Student: Which surface of the target does this antibody Fv cover?

Target, a bifunctional adenosylcobalamin biosynthesis protein from Pseudomonadota: MRELILGGVRSGKSRYAEQLATQSDQQVVYIATAYADGDSEMAQRIAAHRERRPPHWQTVEAPLELPEAITEHCSAGTTVLVDCLTLWLSNLLSGPDMANIDHAQIVDGTCCPPPTAIQRRIDALVQATEQSRGMLLLVSNETGFGVMPINALARRFCDEAGALHQALAKRCERVTLMVAGMPLKVKEPPGE

Starting binder: VH: QVQLVQSGAEVKKPGASVKVSCRASGYTFTSKQISWVRQAPGQGLEWMGWIYRNTGYKDYSQKLQGRVTMTTDTSTNTVYMELRTLQSDDTAVYYCARYGYFYYKVEGETDKSVWGQGTTVTVSS VL: DVVMTQSPLSLPVTLGQPASISCRSSQSLQLGKGYYYLNWFQQGPGQSPRRLIYKGSNRDSGVPDRFSGSGSGTDFTLKISRVEAEDVGVYYCMQNFYFTYTFGGGTKVEIK

A model of the two together, with the target as the first chain:
Amino acid sequence: MRELILGGVRSGKSRYAEQLATQSDQQVVYIATAYADGDSEMAQRIAAHRERRPPHWQTVEAPLELPEAITEHCSAGTTVLVDCLTLWLSNLLSGPDMANIDHAQIVDGTCCPPPTAIQRRIDALVQATEQSRGMLLLVSNETGFGVMPINALARRFCDEAGALHQALAKRCERVTLMVAGMPLKVKEPPGE
Amino acid sequence: QVQLVQSGAEVKKPGASVKVSCRASGYTFTSKQISWVRQAPGQGLEWMGWIYRNTGYKDYSQKLQGRVTMTTDTSTNTVYMELRTLQSDDTAVYYCARYGYFYYKVEGETDKSVWGQGTTVTVSS
Amino acid sequence: DVVMTQSPLSLPVTLGQPASISCRSSQSLQLGKGYYYLNWFQQGPGQSPRRLIYKGSNRDSGVPDRFSGSGSGTDFTLKISRVEAEDVGVYYCMQNFYFTYTFGGGTKVEIK
């Protein structure tokens, strides 16, 4: 069973995913995509989130290595909880393929083709999701309800996030949108 | 414990292919990524590619793209590396290796680097 | 392609003294300000290599604490605080930031 769990800020998406993982009664591997990056506010958020998780869950920190971490850990009898996809995508946009690109040219928007390396990482995540044999819970931010950002990189992020969510929704049996702490079922497995 | 056992030495002529096996034993809960690394006589290490033994998810070095094929047989816990169109400069010791996870793992860290014994491939006319 | 350059190529050392090996990458190996995708490997004489350090500074299980890694961006250093006889061999840096890997050329450590 694979489930994509979407929501906005403070929507309850992480809590809902954690409840599902607990209810599985399986070994749980929590894959965190956050990293502190020298930001004390982010470090505090990571520490606070870590303290709320059950202490017996295995924690994996994979800011870039998400397809690989899913491939390694999402086997039969295991539940993998990924929190979150949007932050993983953000890390890719600030990572290896973007480290040497002149961001002023990207902001101009007139000469920037889609980075093929980012698409390869997205394709690897879709493949890891398809090949997963365990229960897989994918938490992500819904970014498509607001106004389009002014910043070209932020627009790029929203476009890539939307495309990623569509690709994963096709591979997940469940898609849930969290609204004000309440789950809205967008997609369910077929009935009998 | 975890062991990687490779197939024996091979002597090949230029233009031939070689297929080296790497059997994993003694583990259930260790890293599933296997890299292939070669070392020509008197030279340094050269990374060839990696494969996930459980799914066949793989990537190759750009230099060897098109000449190398890595496969997995999950029923025997064995990965294979085939190098085609051999030249004399492909003479090397070929290692399979499990480095450990390349991401942070907070609990249950038992993921040590494990390397096979190496397979000497000699390419001579 | 990422080019990994090590220096020195050969490092004669005295037992009990510190040793330092440099690795320079042609491109940054740093994610943000805190994550470094640079690894160190050791190959003793006639032995298979082993990993010592991953992510810039994290020692593998069973690696003595006399080994330490540091650096950022393109410049990384492996230090041995007190060289022991068993530390003889060739040391390699390796990048894994670009999802395909690249080894440096190696540094041979030997006892004077």

Tutor: It covers a strand, the glutamate-rich helix that follows, and neighbouring loops and helices. Every structure and outcome here is a computed prediction, not a lab result. Binder residues carry H: or L: for the heavy or light chain, and target residues have no prefix. Numbering runs sequentially along each chain instead of following an antibody scheme. Each round starts from the best design so far, the baseline.

Student: I need a binder at least as good as the baseline. Does H:Y52R with H:Y101N clear that bar?

Tutor: No, it is predicted to fall far short. In the baseline, H:Tyr52 rests on Glu68, Thr71 and Glu72 of the helix, and H:Tyr101 on Glu72 and His73. The variant has no reliable placement. Arginine might seem suited to this acidic surface, but losing both rings probably outweighs any attraction.

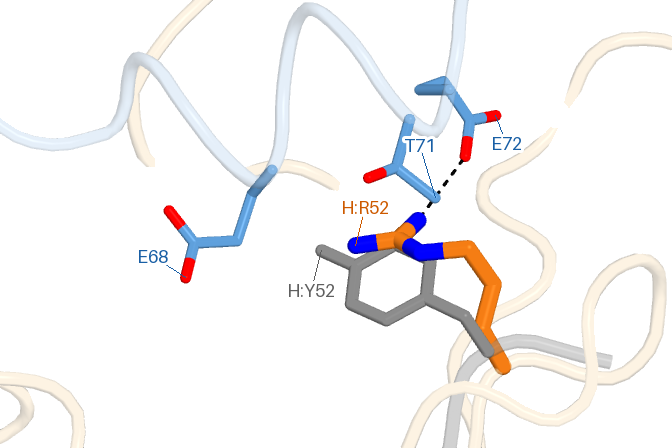
H:Y52R beside Glu68, Thr71 and Glu72, with the old side chain gray, the new one orange and target residues blue. In every panel, a dashed line is a polar contact in that particular model; a bond that most other predictions lack is treated as absent in the text.

Student: Is L:Y37R with L:F97M worth it?

Tutor: Probably not; binding is predicted to fall sharply. L:Arg37 trades tyrosine's hydrogen bond and packing with Glu65 for a salt bridge. L:Met97 keeps Pro96 but lacks the ring's contacts with Leu64 and Gly95, and H:Tyr101 leaves the helix. Charge pairing apparently cannot repay the lost packing.

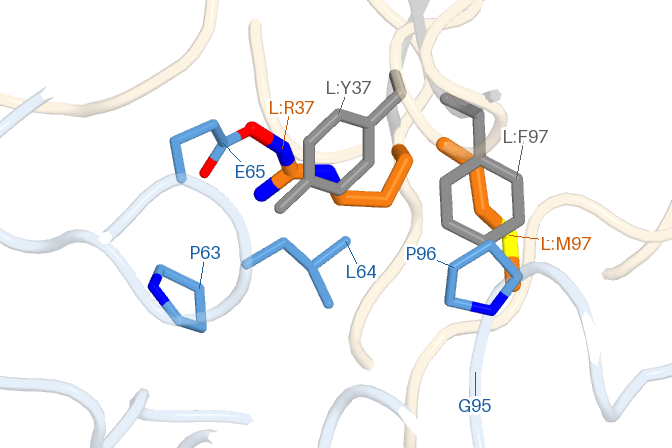
L:Y37R and L:F97M with target Leu64, Glu65, Gly95 and Pro96.

Student: Could you say whether H:K32Y with H:Y103K is favourable?

Tutor: It is predicted to be strongly unfavourable. H:Lys32 normally hydrogen-bonds to Glu72. H:Tyr103, in the third heavy-chain binding loop, sits between strand and helix against Val60, Ala62, Glu65 and Ala69, and hydrogen-bonds to His73. A flexible, charged lysine may fill that space poorly, but the variant's position is too uncertain to tell.

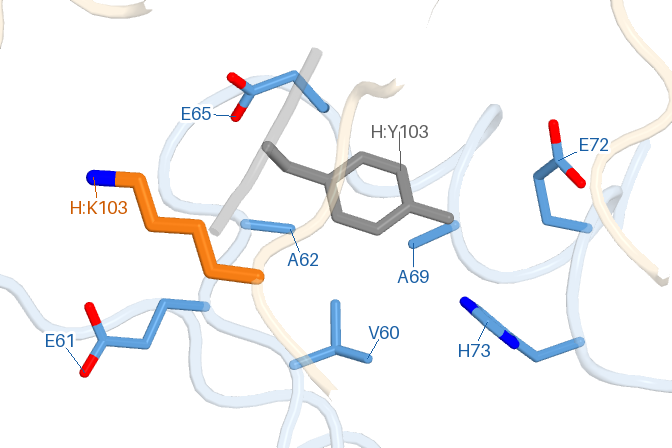
H:Y103K, overlaid on the baseline pose, among target Val60, Ala62, Ala69 and His73.

Student: Quick check on H:Y103W with L:Q27V: gain, loss, or wash?

Tutor: A large predicted loss, with no dependable arrangement of the complex. Tryptophan is aromatic but bulkier than H:Tyr103 and lacks its hydroxyl, while valine cannot reproduce the hydrogen bond from L:Gln27 to Asn100. Either replacement could contribute.

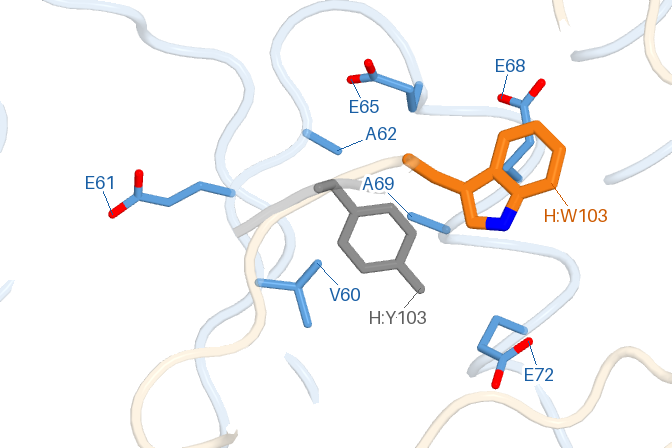
H:Y103W with target Val60, Ala62, Glu65 and Ala69.

Student: What happens to binding with H:T30F and H:T55N?

Tutor: It likely stays put, so the baseline stands. Position H:30 only grazes Glu72 with either side chain. H:Asn55 hydrogen-bonds to Gln131, replacing threonine's backbone bond there and its packing against Thr71 and Gln131. This edge of the interface seems fairly tolerant.

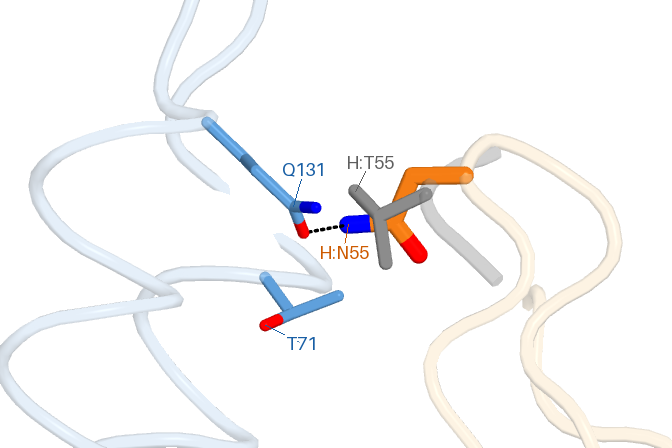
H:T55N beside target Thr71 and Gln131.

Student: Does H:Y103H with L:Y98E at least match the baseline?

Tutor: No, it is predicted to fall well below it, and no trustworthy pose emerges. Histidine may be too small and polar for the space H:Tyr103 fills. Glutamate also puts a charge where the ring of L:Tyr98 lies against Pro96.

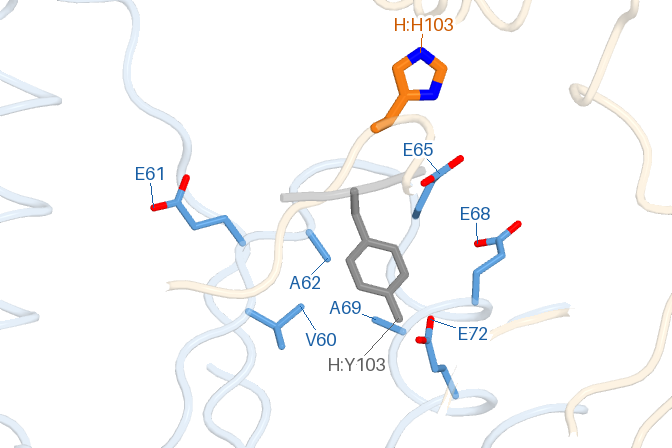
H:Y103H with target Val60, Ala62, Glu65 and Ala69.

Student: Is H:Y103H worth pairing with L:K33P instead?

Tutor: Probably not; a steep fall in binding is predicted. L:Lys33 contacts Asp37 through packing and a backbone hydrogen bond, which proline could disturb. The variant cannot be placed reliably, and the recurring histidine is a suspect, though this round does not isolate it.

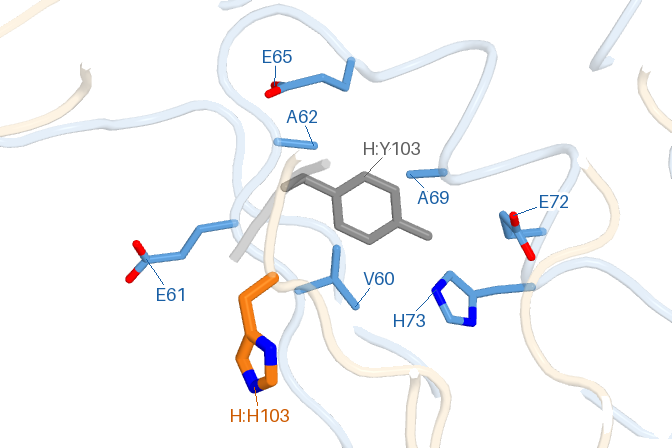
H:Y103H, overlaid on the baseline pose, near target Val60, Glu65, Ala69 and His73.

Student: Is L:Y35D with L:Y37F a favourable change?

Tutor: No, the prediction is strongly unfavourable. L:Asp35 still meets the target's Tyr35 but loses Pro63 and the hydrogen bond to Glu61. L:Phe37, lacking the hydroxyl, keeps no steady hold on Leu64 or Glu65. The binder shifts, and heavy-chain bonds to Glu72 disappear, suggesting that these tyrosines help set the whole orientation.

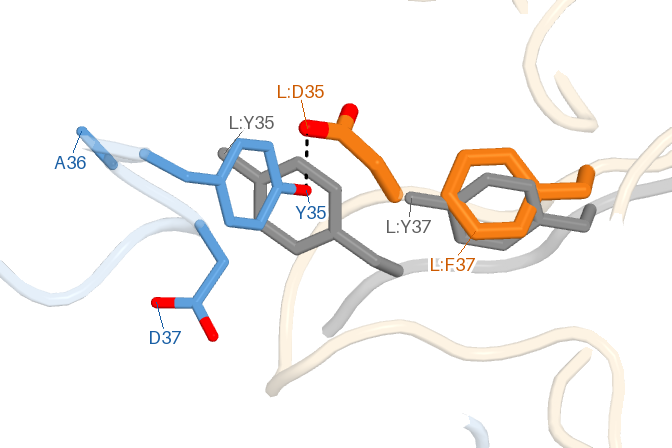
L:Y35D and L:Y37F, with the old binder overlaid on the new pose, near target Tyr35, Ala36 and Asp37.

Student: H:Y103H with L:F99P: gain, loss, or wash?

Tutor: A large loss is predicted, again without a credible pose. Besides changing H:Tyr103, this removes a ring lying against Leu64, Pro96 and Arg121. Proline offers less surface and may also bend the third light-chain loop.

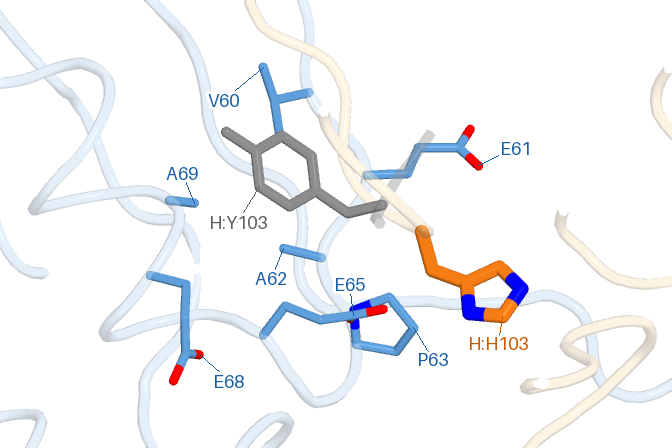
H:Y103H, overlaid on the baseline pose, beside target Val60, Ala62, Pro63 and Glu65.

Student: What happens to binding with L:G32R and L:Y35K?

Tutor: It likely goes down. L:Arg32 hydrogen-bonds to the target's Tyr35, which glycine hardly reaches, and L:Lys35 keeps the old packing while forming a salt bridge with Glu61. Those local contacts do not explain the decline. The cost may lie elsewhere, since hydrogen bonds to Asp37 and Asn100 vanish, as does H:Thr55's packing against Thr71.

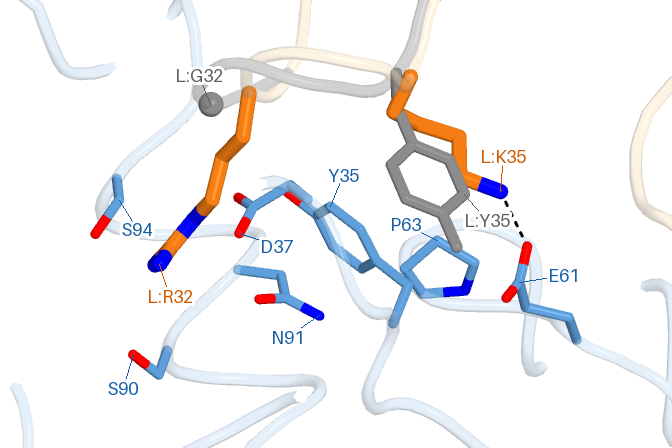
L:Y35K and L:G32R with target Tyr35, Asp37, Glu61 and Pro63.

Student: Does H:N54S with L:Y98S clear the baseline's bar?

Tutor: No, it is predicted to fall short. The shorter H:Ser54 loses asparagine's hydrogen bond to the Thr71 backbone, and L:Ser98 exchanges packing against Pro96 for a hydrogen bond to Asp97. Some bonds to Glu72 and Gln131 also go, so a looser heavy-chain grip may be responsible.

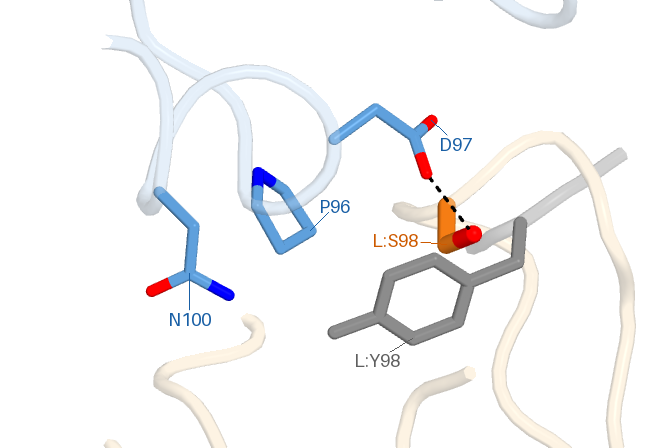
L:Y98S beside target Pro96, Asp97 and Asn100.

Student: I'm thinking about H:K32H with L:Y37H. Worth it?

Tutor: Probably not; binding is predicted to drop greatly. H:His32 stays against Glu72 but loses lysine's hydrogen bond to its backbone. L:His37 merely brushes Leu64 and misses Glu65, and the binder moves. Histidine plausibly lacks the reach of either original residue.

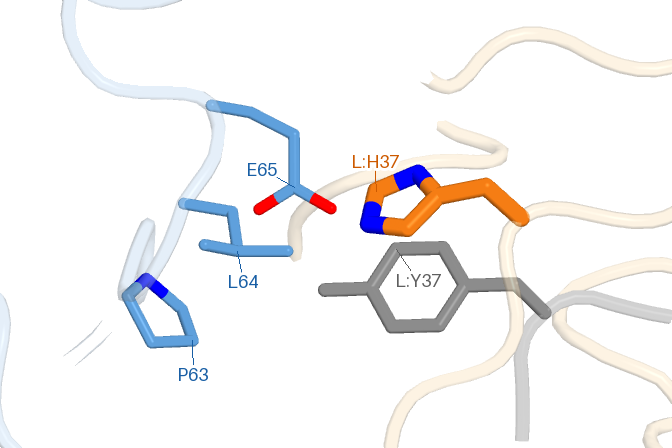
L:Y37H with target Pro63, Leu64 and Glu65.

Student: Could you say whether H:Y52F with L:K33I is favourable?

Tutor: Yes, it is predicted to be favourable, and both replacements enter the baseline. H:Phe52 keeps the packing against Glu68, Thr71 and Glu72, so the hydroxyl looks dispensable. L:Ile33 retains the Asp37 contacts and also touches Gly38. Preserving the ring while extending that packing may help, but neither replacement can take sole credit.

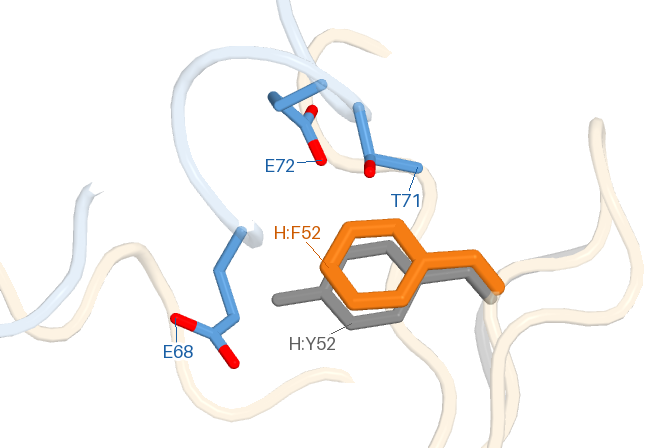
H:Y52F beside target Glu68, Thr71 and Glu72.

Student: Quick check on H:S31T with H:K32R: gain, loss, or wash?

Tutor: A predicted loss. H:Thr31 packs against Glu72 and bonds to its backbone, and H:Arg32 forms a salt bridge with it. However, both positions stop bonding to Glu72 through their own backbones, and L:Ile33 loses its bond to Asp37. The backbone fit may matter more than the added charge pair.

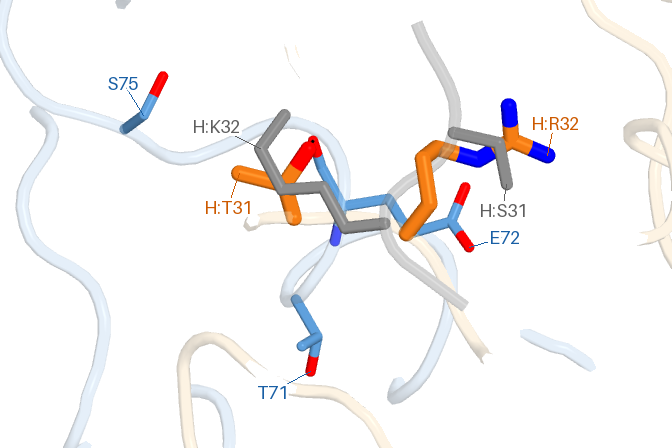
H:K32R and H:S31T with target Thr71, Glu72 and Ser75.

Student: What happens to binding with H:F52P and L:F97M?

Tutor: It likely goes down a long way. H:Pro52 makes no lasting contact where phenylalanine covers the helix, and nearby bonds to Glu72 are lost. L:Met97 keeps Leu64 and Pro96 but drops Gly95. The uncovered helix is a plausible cause, although L:F97M also features in an earlier large loss.

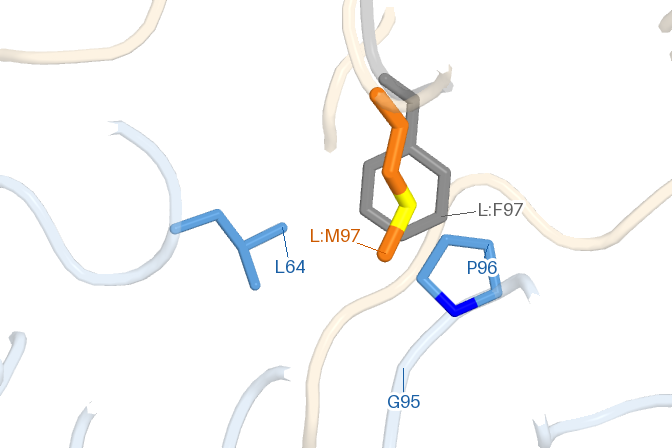
L:F97M beside target Leu64, Gly95 and Pro96.

Student: Is H:E107S with L:I33P at least as good as the baseline?

Tutor: Yes, it is predicted to surpass it, and it becomes the new baseline. H:Glu107 touches Thr59 and bonds to its backbone. H:Ser107 bonds to the backbones of Trp57 and Thr59 and adds backbone-to-backbone pairing with Thr59, perhaps because a small side chain lets the loop approach the strand. Elsewhere, H:Arg98 gains a salt bridge with Glu72.

L:Pro33 only skims Asp37 and Gly38, so close contact there seems optional. Its presence here also points to H:Y103H as the likelier problem in the earlier round with that proline.

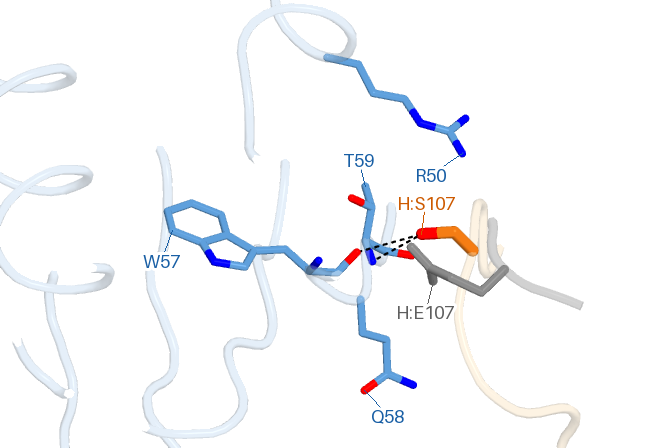
H:E107S with target Arg50, Trp57, Gln58 and Thr59.

Student: Is H:Y57E with L:L31S worth it?

Tutor: Probably not; predicted binding falls heavily, leaving no convincing pose. H:Tyr57 lies against Pro67, Glu68, Thr71 and Ala124 and hydrogen-bonds to Glu68, which glutamate would probably repel. Serine also removes the nonpolar bulk that L:Leu31 sets against the target's Tyr35, Pro63 and Leu64.

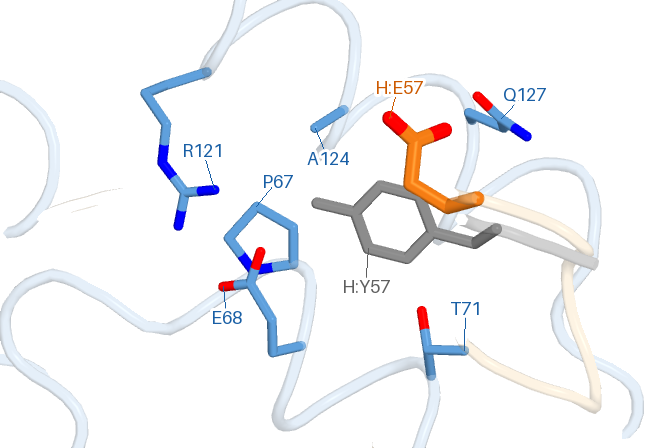
H:Y57E, overlaid on the baseline pose, near target Pro67, Glu68, Thr71 and Ala124.

Student: Which design comes out best overall?

Tutor: The one carrying H:Y52F, H:E107S and L:K33P, the last by way of isoleucine. It is predicted to bind better than the start, with a confidently modelled interface.

Its sequence: VH: QVQLVQSGAEVKKPGASVKVSCRASGYTFTSKQISWVRQAPGQGLEWMGWIFRNTGYKDYSQKLQGRVTMTTDTSTNTVYMELRTLQSDDTAVYYCARYGYFYYKVSGETDKSVWGQGTTVTVSS VL: DVVMTQSPLSLPVTLGQPASISCRSSQSLQLGPGYYYLNWFQQGPGQSPRRLIYKGSNRDSGVPDRFSGSGSGTDFTLKISRVEAEDVGVYYCMQNFYFTYTFGGGTKVEIK

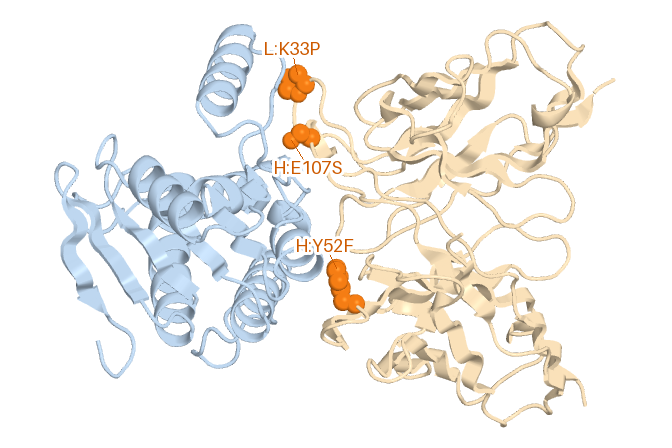
The whole final complex, with the target pale blue, the binder pale orange and side chains that differ from the start as orange spheres.

Student: What does this target want from a binder?

Tutor: The predictions favor aromatic packing and backbone hydrogen bonds, though paired replacements make each position's role an inference. Along the helix, they favor tyrosine at H:103, H:57 and H:101, phenylalanine at H:52, and H:Lys32 and H:Asn54 for bonds to Glu72 and Thr71. Along the strand, they favor backbone pairing from H:104, H:106 and H:107, with a small polar residue at H:107.

In the light chain, they favor tyrosines at L:35 and L:37 for Glu61 and Glu65, leucine at L:31, and rings from L:97 to L:99 around Pro96. There appears to be more freedom at H:30, H:55 and L:33.

They disfavor trading contact rings for smaller or charged side chains. Acidic as this surface is, every variant that introduces arginine or lysine is predicted to bind worse.